# Side-chain requirements of a minibinder against an Acetobacter cupin

The site considered here, on a Cupin 2 barrel domain protein from Acetobacter, posed a problem of mixed chemistry. Nonpolar side chains lay among acidic groups and loop backbone, so a helical binder of 66 residues had to cover a hydrophobic surface while accommodating its polar neighbors. All structures were computer models, and every effect on binding was predicted from them rather than measured.

Target sequence: MLHYNLEQVAATLSVLHLNQQTDDFASKSMTTLFAFGQHNIGMVRFEGSTPWEEHPHDEFLLVVEGQTTVVLKKDEEELTLVGKKGDVLFVPGGSWHRQETQGPVALLYITDKSGTQHTAKTPA

Starting binder sequence: MTKEEKIKELLSKLSPKNRKRAERVLKLMSSKDPIKKYAGFEAGRAVFANMNPEEQEVFEELLELV

Predicted structure:
């Protein structure tokens, strides 16, 4: 039987700093918790600005620590959301998204096991 | 056994395809460039998801080692 406290798990992760060069390994800022059906559940911790990303499948995010601004683009429509601790952010498959954090953020993610590969591209 | 030797041993337990993927992920994760680190961060999740349970355990051990 597995038991996780998400805040305690987040505290074990290093912060991946996206706006500066560091010697830290990115693996110290992520962990896999478990699989559930066709989904993988894990945690990440980072700060700064992410590149634009597009995933073929839906992604579920729960904000465990901190705050992030998420910009979503799909079919010429753009939505900006602020996610705070306790918020769920749902990223539909086929949408472009990026994040800009307000300090460090820790997220629990749920992604599809099959076809979870993605290509980092700039939206057209 | 050195850390590098342990890494090679663990990588040898992966299929040739997954070994190549894991090696690329580890290289990205160790980069000083934050864009490459983020790419490694994301690629690690994808590579893990495409492994069978035995290989997933090996990959987790690799990630803890580095």
């Amino acid at each position: 039987m597995l038991h996780y406290n998400l805040e305690q798990v987040a505290a074990t992760l290093s912060v991946l700093h996206l706006n500066q060069q560091t010697d830290d390994f990115a693996s110290k800022s992520m962990t896999t918790l478990f699989a559930f059906g066709q989904h993988n559940i894990g945690m990440v911790r980072f700060e700064g600005s992410t590149p634009w990303e597009e995933h073929p499948h839906d992604e579920f995010l729960l904000v465990v620590e901190g705050q992030t601004t998420v910009v979503l683009k799909k079919d010429e429509e753009e939505l900006t959301l602020v996610g705070k601790k306790g918020d769920v952010l749902f990223v539909p498959g086929g949408s472009w998204h990026r994040q800009e954090t307000q300090g460090p953020v820790a997220l629990l993610y749920i992604t599809d096991k099959s076809g979870t590969q993605h290509t980092a591209k700039t939206p057209a | 056994m050195t850390k590098e030797e342990k890494i090679k041993e663990l990588l040898s337990k992966l299929s040739p395809k997954n070994r190549k993927r894991a090696e690329r992920v580890l290289k990205l994760m160790s980069s000083k460039d934050p864009i490459k680190k983020y790419a490694g961060f994301e690629a690690g999740r994808a590579v893990f998801a495409n492994m069978n349970p035995e290989e997933q355990e090996v990959f987790e051990e690799l990630l803890e080692l580095v």

Each mutant was built from, and compared with, the best design up to that point, termed the template.

## 1. P34S and A46V

Together, P34S and A46V were computed to be unfavorable. In binder helix 3, Pro34 had rested against target Leu18, Gln20 and Gln21, whereas Ala46 had no consistent partner. The mutant could not be placed reliably on the target, and neither mutation could be blamed individually.

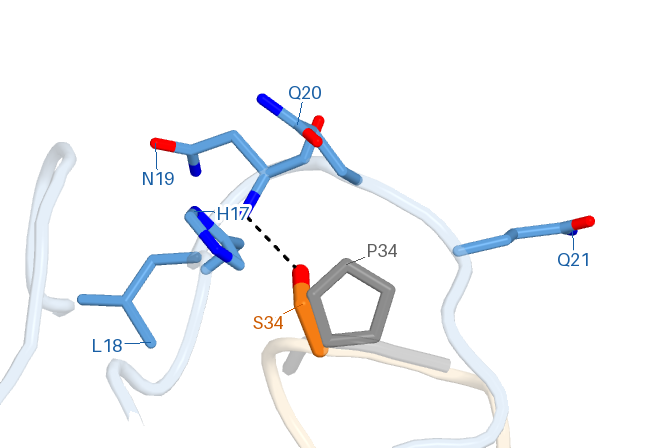
P34S beside target Leu18, Gln20 and Gln21, with the old side chain gray, the new one orange and target residues blue. In every panel, a dashed line is a polar contact in that particular model; the discussion ignores those that don't recur across predictions.

## 2. K32Q

The loop mutation K32Q was computed to be unfavorable. Binder Lys32 had formed a salt bridge with target Asp23, which neutral glutamine cannot reproduce. Loss of charge was a plausible cause, although the mutant's bound geometry remained uncertain.

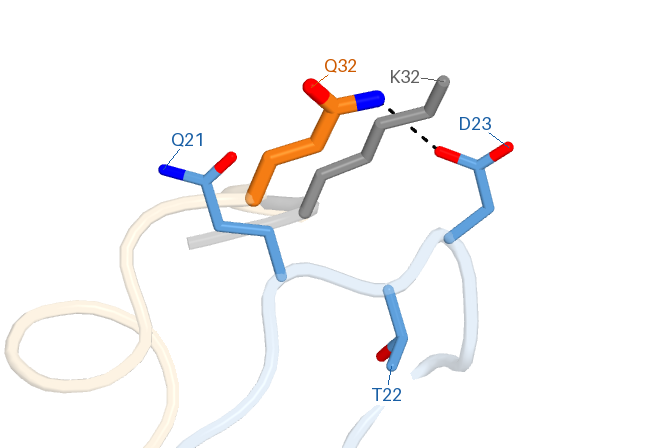
K32Q with target Gln21, Thr22 and Asp23.

## 3. Y38W

Y38W, in helix 3, was computed to be strongly favorable and entered the template. Binder Tyr38 had contacted target Leu18, Thr50 and Pro51 and hydrogen-bonded to Glu53. Tryptophan preserved these interactions and also reached target Leu16 and Phe46, suggesting that its larger ring filled the nonpolar recess better while still donating a hydrogen bond. Nearby, binder Lys32 gained a backbone hydrogen bond with target Thr22.

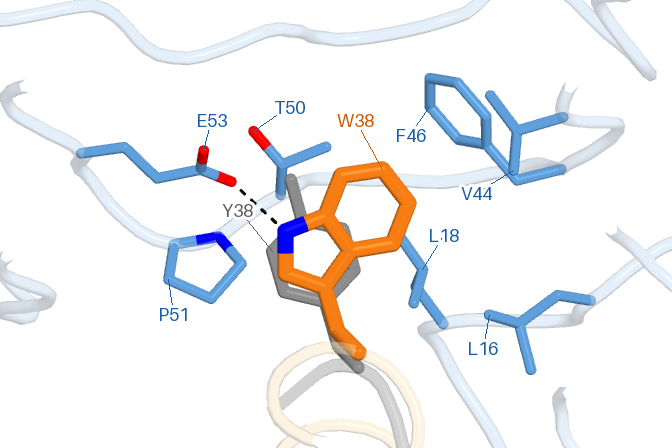
Y38W among target Leu16, Leu18, Phe46, Thr50, Pro51 and Glu53.

## 4. R45Y

For R45Y, the computed effect was unfavorable. Arg45, on binder helix 3, had formed a salt bridge with target Glu59 and leaned on Tyr109. Tyrosine instead met target Met30, Thr32, Asn40 and Gly42 and hydrogen-bonded to the Met43 backbone. Despite these contacts, a rigid ring may have been difficult to accommodate here.

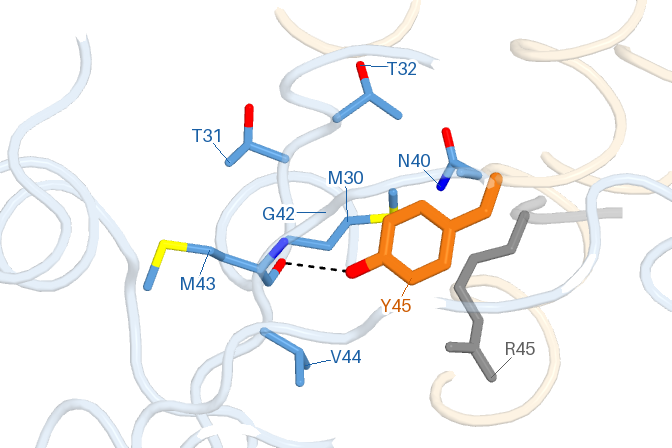
R45Y near target Met30, Thr32, Asn40, Gly42 and Met43.

## 5. K37R

K37R was computed to be strongly unfavorable, although it conserved charge. From helix 3, binder Lys37 had donated hydrogen bonds to the backbone of target Thr22 and Asp24. Arginine bonded to the backbone of His17 and Gln20 instead, and binder Pro34 lost contact with target Gln20 and Gln21. This target loop apparently suited the reach and compact tip of lysine.

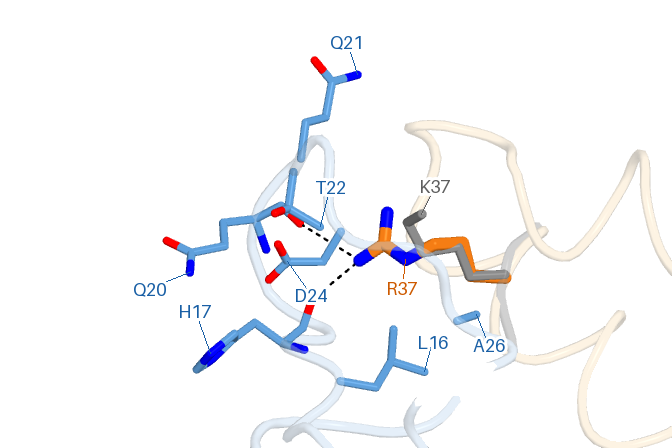
K37R with target His17, Gln20, Thr22 and Asp24.

## 6. L65D

In helix 4, L65D was computed to be unfavorable. Binder Leu65 had only grazed target Lys28, and aspartate found no lasting partner. The contacts did not explain the result; aspartate's low helix propensity may have contributed.

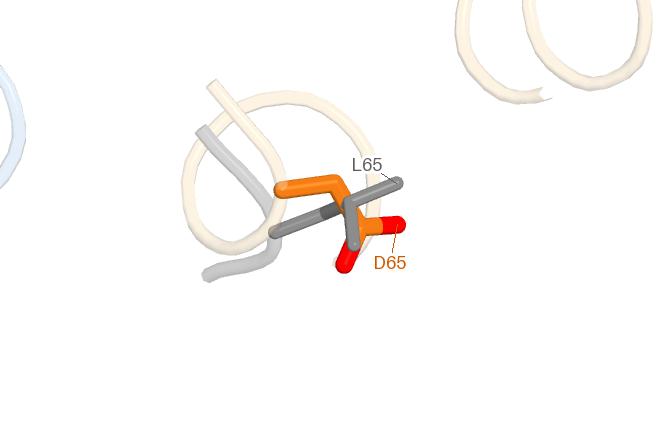
L65D, with no target residue close enough to be drawn.

## 7. S30V

The computed effect of S30V, in helix 2, was strongly unfavorable. Both serine and valine lay against target Phe25, so the direct contact offered little explanation. Binder Lys37 lost its hydrogen bond to target Thr22, and binder Trp38 its contact with target Leu16, hinting that the branched side chain disturbed the wider fit.

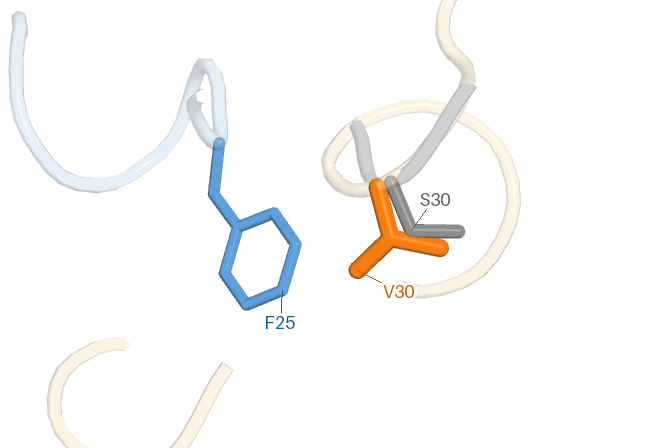
S30V beside target Phe25.

## 8. R45S

R45S was computed to be essentially neutral, and the template kept arginine. Serine gave up the salt bridge to target Glu59 but hydrogen-bonded to Tyr109 and, through its backbone, to Asn40. The salt bridge therefore appeared replaceable when a small residue occupied this position.

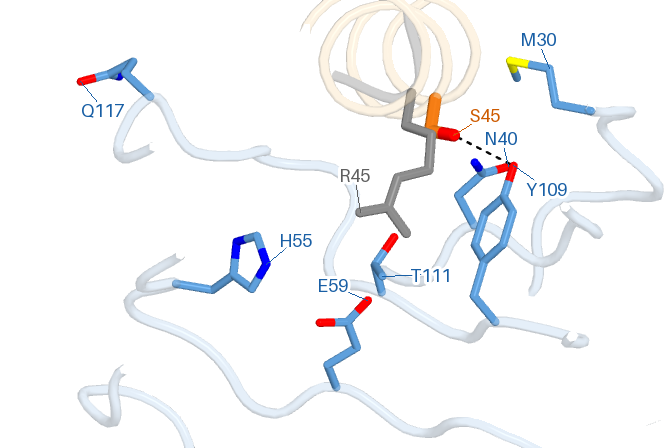
R45S near target Asn40, Glu59 and Tyr109.

## 9. L63V

Shortening a helix 4 side chain with L63V was computed to be unfavorable. Binder Leu63 had engaged target Ser27 through packing and a backbone hydrogen bond, whereas valine scarcely reached it. Binder Met29 also lost its backbone bond with target Ala26, suggesting that the loosening spread to helix 2.

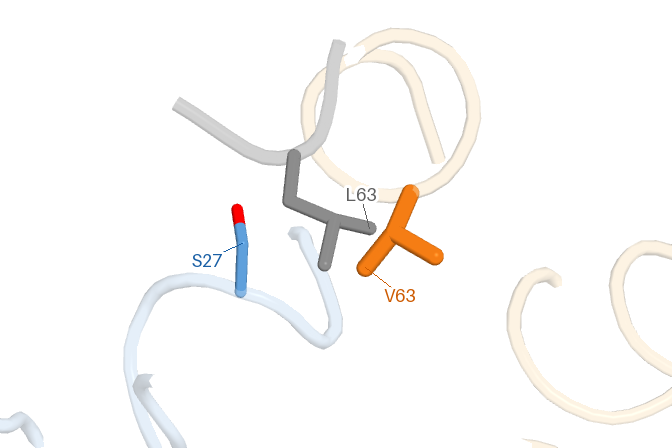
L63V beside target Ser27.

## 10. L63Y

L63Y was also computed to be unfavorable. Tyrosine still touched target Ser27, but the backbone hydrogen bond moved to target Lys28. Taken with the valine mutant, this suggested that leucine's size and shape suited the position.

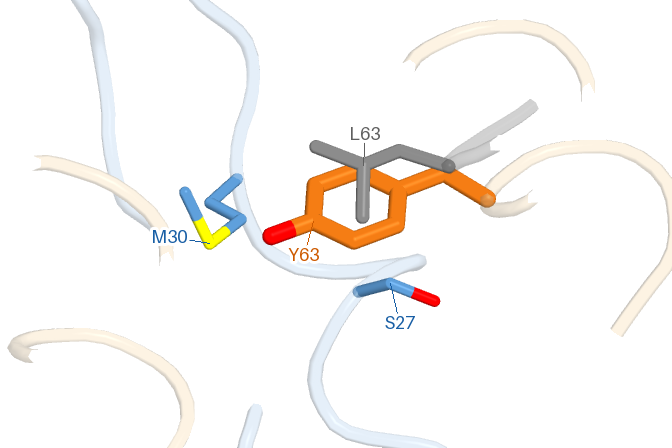
L63Y with target Ser27 and Met30.

## 11. F41I

F41I, in helix 3, was computed to be favorable and was carried forward. Binder Phe41 had contacted target Met30, Val44 and Tyr109; isoleucine retained Met30 and Val44 and exchanged Tyr109 for Ala26. A compact aliphatic group may have fitted this nonpolar patch more comfortably than a flat ring.

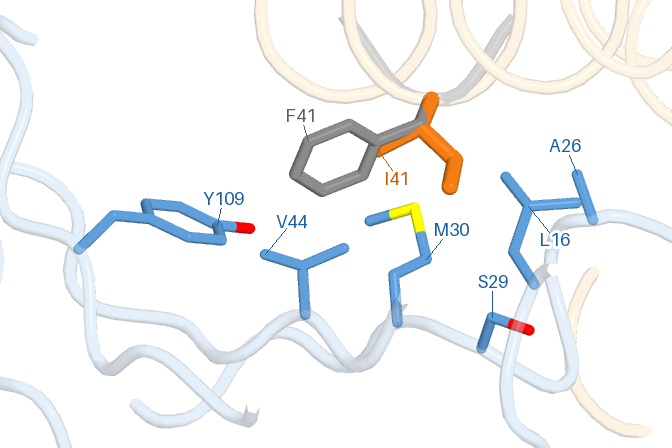
F41I among target Ala26, Met30, Val44 and Tyr109.

## 12. E42K

The charge reversal E42K was computed to make little difference and was not retained. Glu42, on binder helix 3, had sat near the similarly charged target Glu53. Lysine formed a salt bridge with that residue and touched target Gln117. The cost of desolvating and ordering lysine may have offset the better charge pairing.

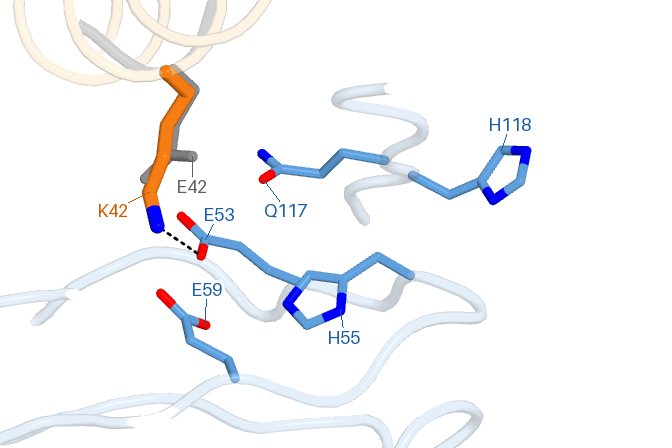
E42K near target Glu53, Glu59 and Gln117.

## 13. M29L

An unfavorable effect was computed for M29L in helix 2. Binder Met29 had extended across target Phe25, Ala26 and Ser27, whereas leucine kept only the packing and backbone hydrogen bond with Ala26. The flexible, unbranched methionine probably followed this surface more closely.

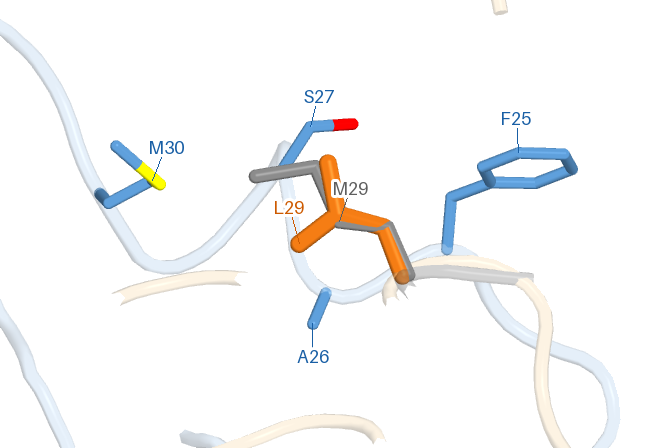
M29L with target Phe25, Ala26, Ser27 and Met30.

## 14. K32R

K32R was computed to be about neutral, so lysine stayed. Arginine preserved the salt bridge with target Asp23 and the backbone bond with Thr22, adding a contact with Gln21. Set against the glutamine mutant, this implied that positive charge mattered more than the group carrying it.

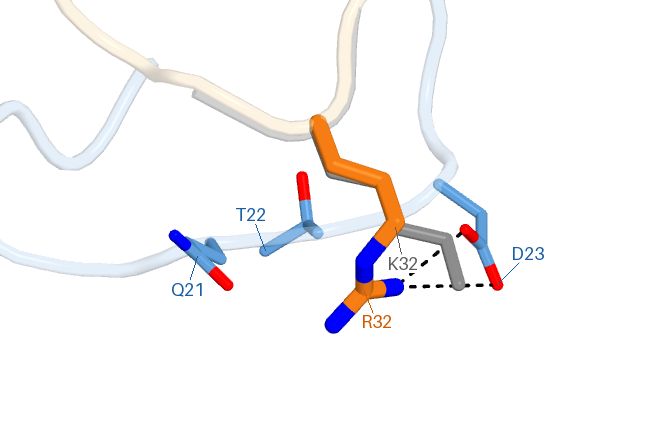
K32R beside target Gln21, Thr22 and Asp23.

## 15. G44S and R45G

The helix 3 pair G44S and R45G was computed to be favorable, and both joined the template. Binder Ser44 lightly touched target Met30, where glycine had lacked a stable contact. Binder Gly45 merely brushed target Asn40, abandoning arginine's interactions with Glu59 and Tyr109.

Elsewhere, binder Met29 gained packing against target Met30 but lost its backbone bond with Ala26, and binder Ser30 parted from target Phe25. Removing bulk may have let the binder settle differently, but the contributions of the two mutations could not be separated.

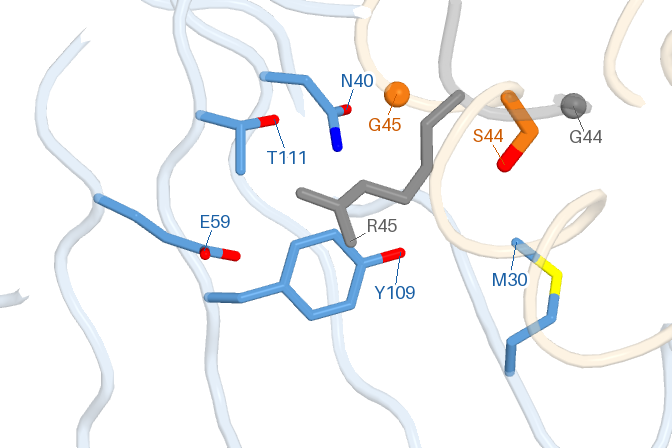
G44S and R45G near target Met30, Asn40, Glu59 and Tyr109.

## 16. A43I

A43I was computed to be strongly unfavorable. Ala43, in binder helix 3, had made no persistent target contact, and the mutant gave no dependable bound model. Contacts thus supplied no explanation, although isoleucine might have crowded the binder's own fold.

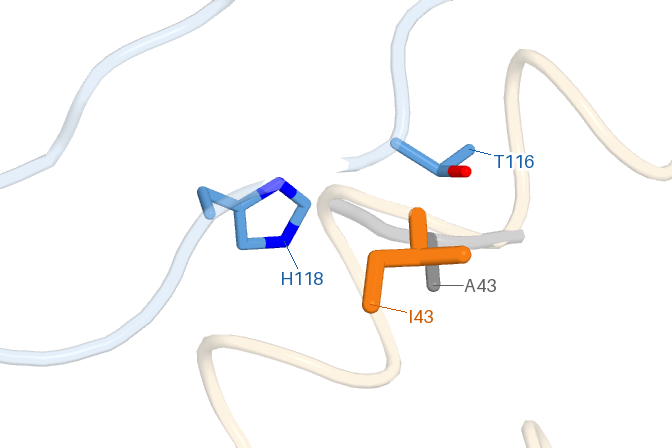
A43I laid onto the template's pose, with target Thr116 and His118.

## 17. W38Y

The reversion W38Y was computed to be roughly neutral, and tryptophan remained. Tyrosine contacted target Leu18, Phe46 and Thr50 but lost Leu16, Val44, Pro51 and the hydrogen bond to Glu53. The contacts did not reveal why this cost so little. Tryptophan's earlier advantage may have depended on binder positions 41, 44 and 45, which had since changed.

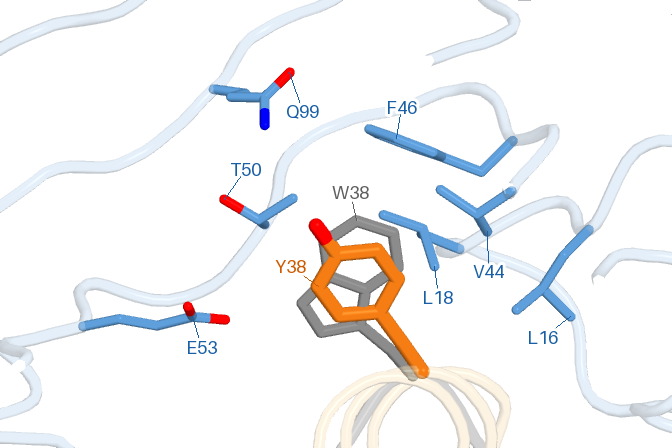
W38Y among target Leu16, Leu18, Val44, Phe46, Thr50 and Glu53.

## 18. K37W

For K37W, the computed outcome was strongly unfavorable. Tryptophan still lay against target Leu16 and Thr22, but lost lysine's contact with Ala26 and its hydrogen bond to the Asp24 backbone. Binder Lys32 also lost its backbone bond with target Thr22. As with arginine, a broader side chain seemed to disrupt the fit to this loop.

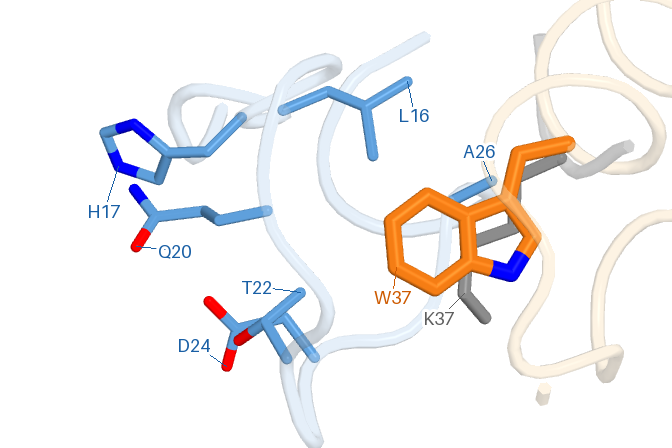
K37W with target Leu16, Thr22, Asp24 and Ala26.

## The resulting design and the target's preferences

Mutant 15 was the best design overall. It carried Y38W, F41I, G44S and R45G, had a confidently modelled interface, and was computed to be far more favorable than the starting binder.

Final binder sequence: MTKEEKIKELLSKLSPKNRKRAERVLKLMSSKDPIKKWAGIEASGAVFANMNPEEQEVFEELLELV

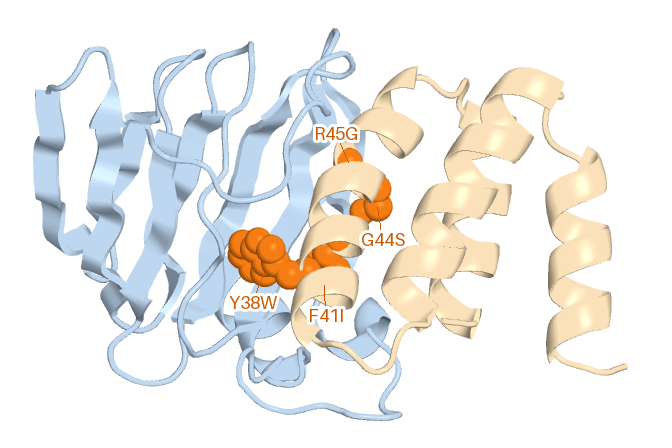
The final complex, with the target pale blue, the binder pale orange and side chains that differ from the start as orange spheres.

The predictions favored an interface centered on binder helix 3. An aromatic residue at position 38 covered target Leu18 and Phe46, with tryptophan far ahead of tyrosine in the starting background but level with it in the final one. Isoleucine was preferred to phenylalanine at 41, against target Met30 and Val44. The target loop from Thr22 to Asp24 was best served by lysine at binder position 37 and a positive charge at 32. Serine at 44 and glycine at 45 were favored as a pair, with methionine at 29 and leucine at 63 flanking target Ser27.

The predictions disfavored arginine or tryptophan at binder position 37, tyrosine at 45, branched replacements for the small Ser30 and Ala43, aspartate at 65, and the combination of P34S with A46V. Salt bridges to target Glu53 or Glu59 brought no evident predicted advantage, suggesting that shape mattered more than charge pairing on that part of the barrel.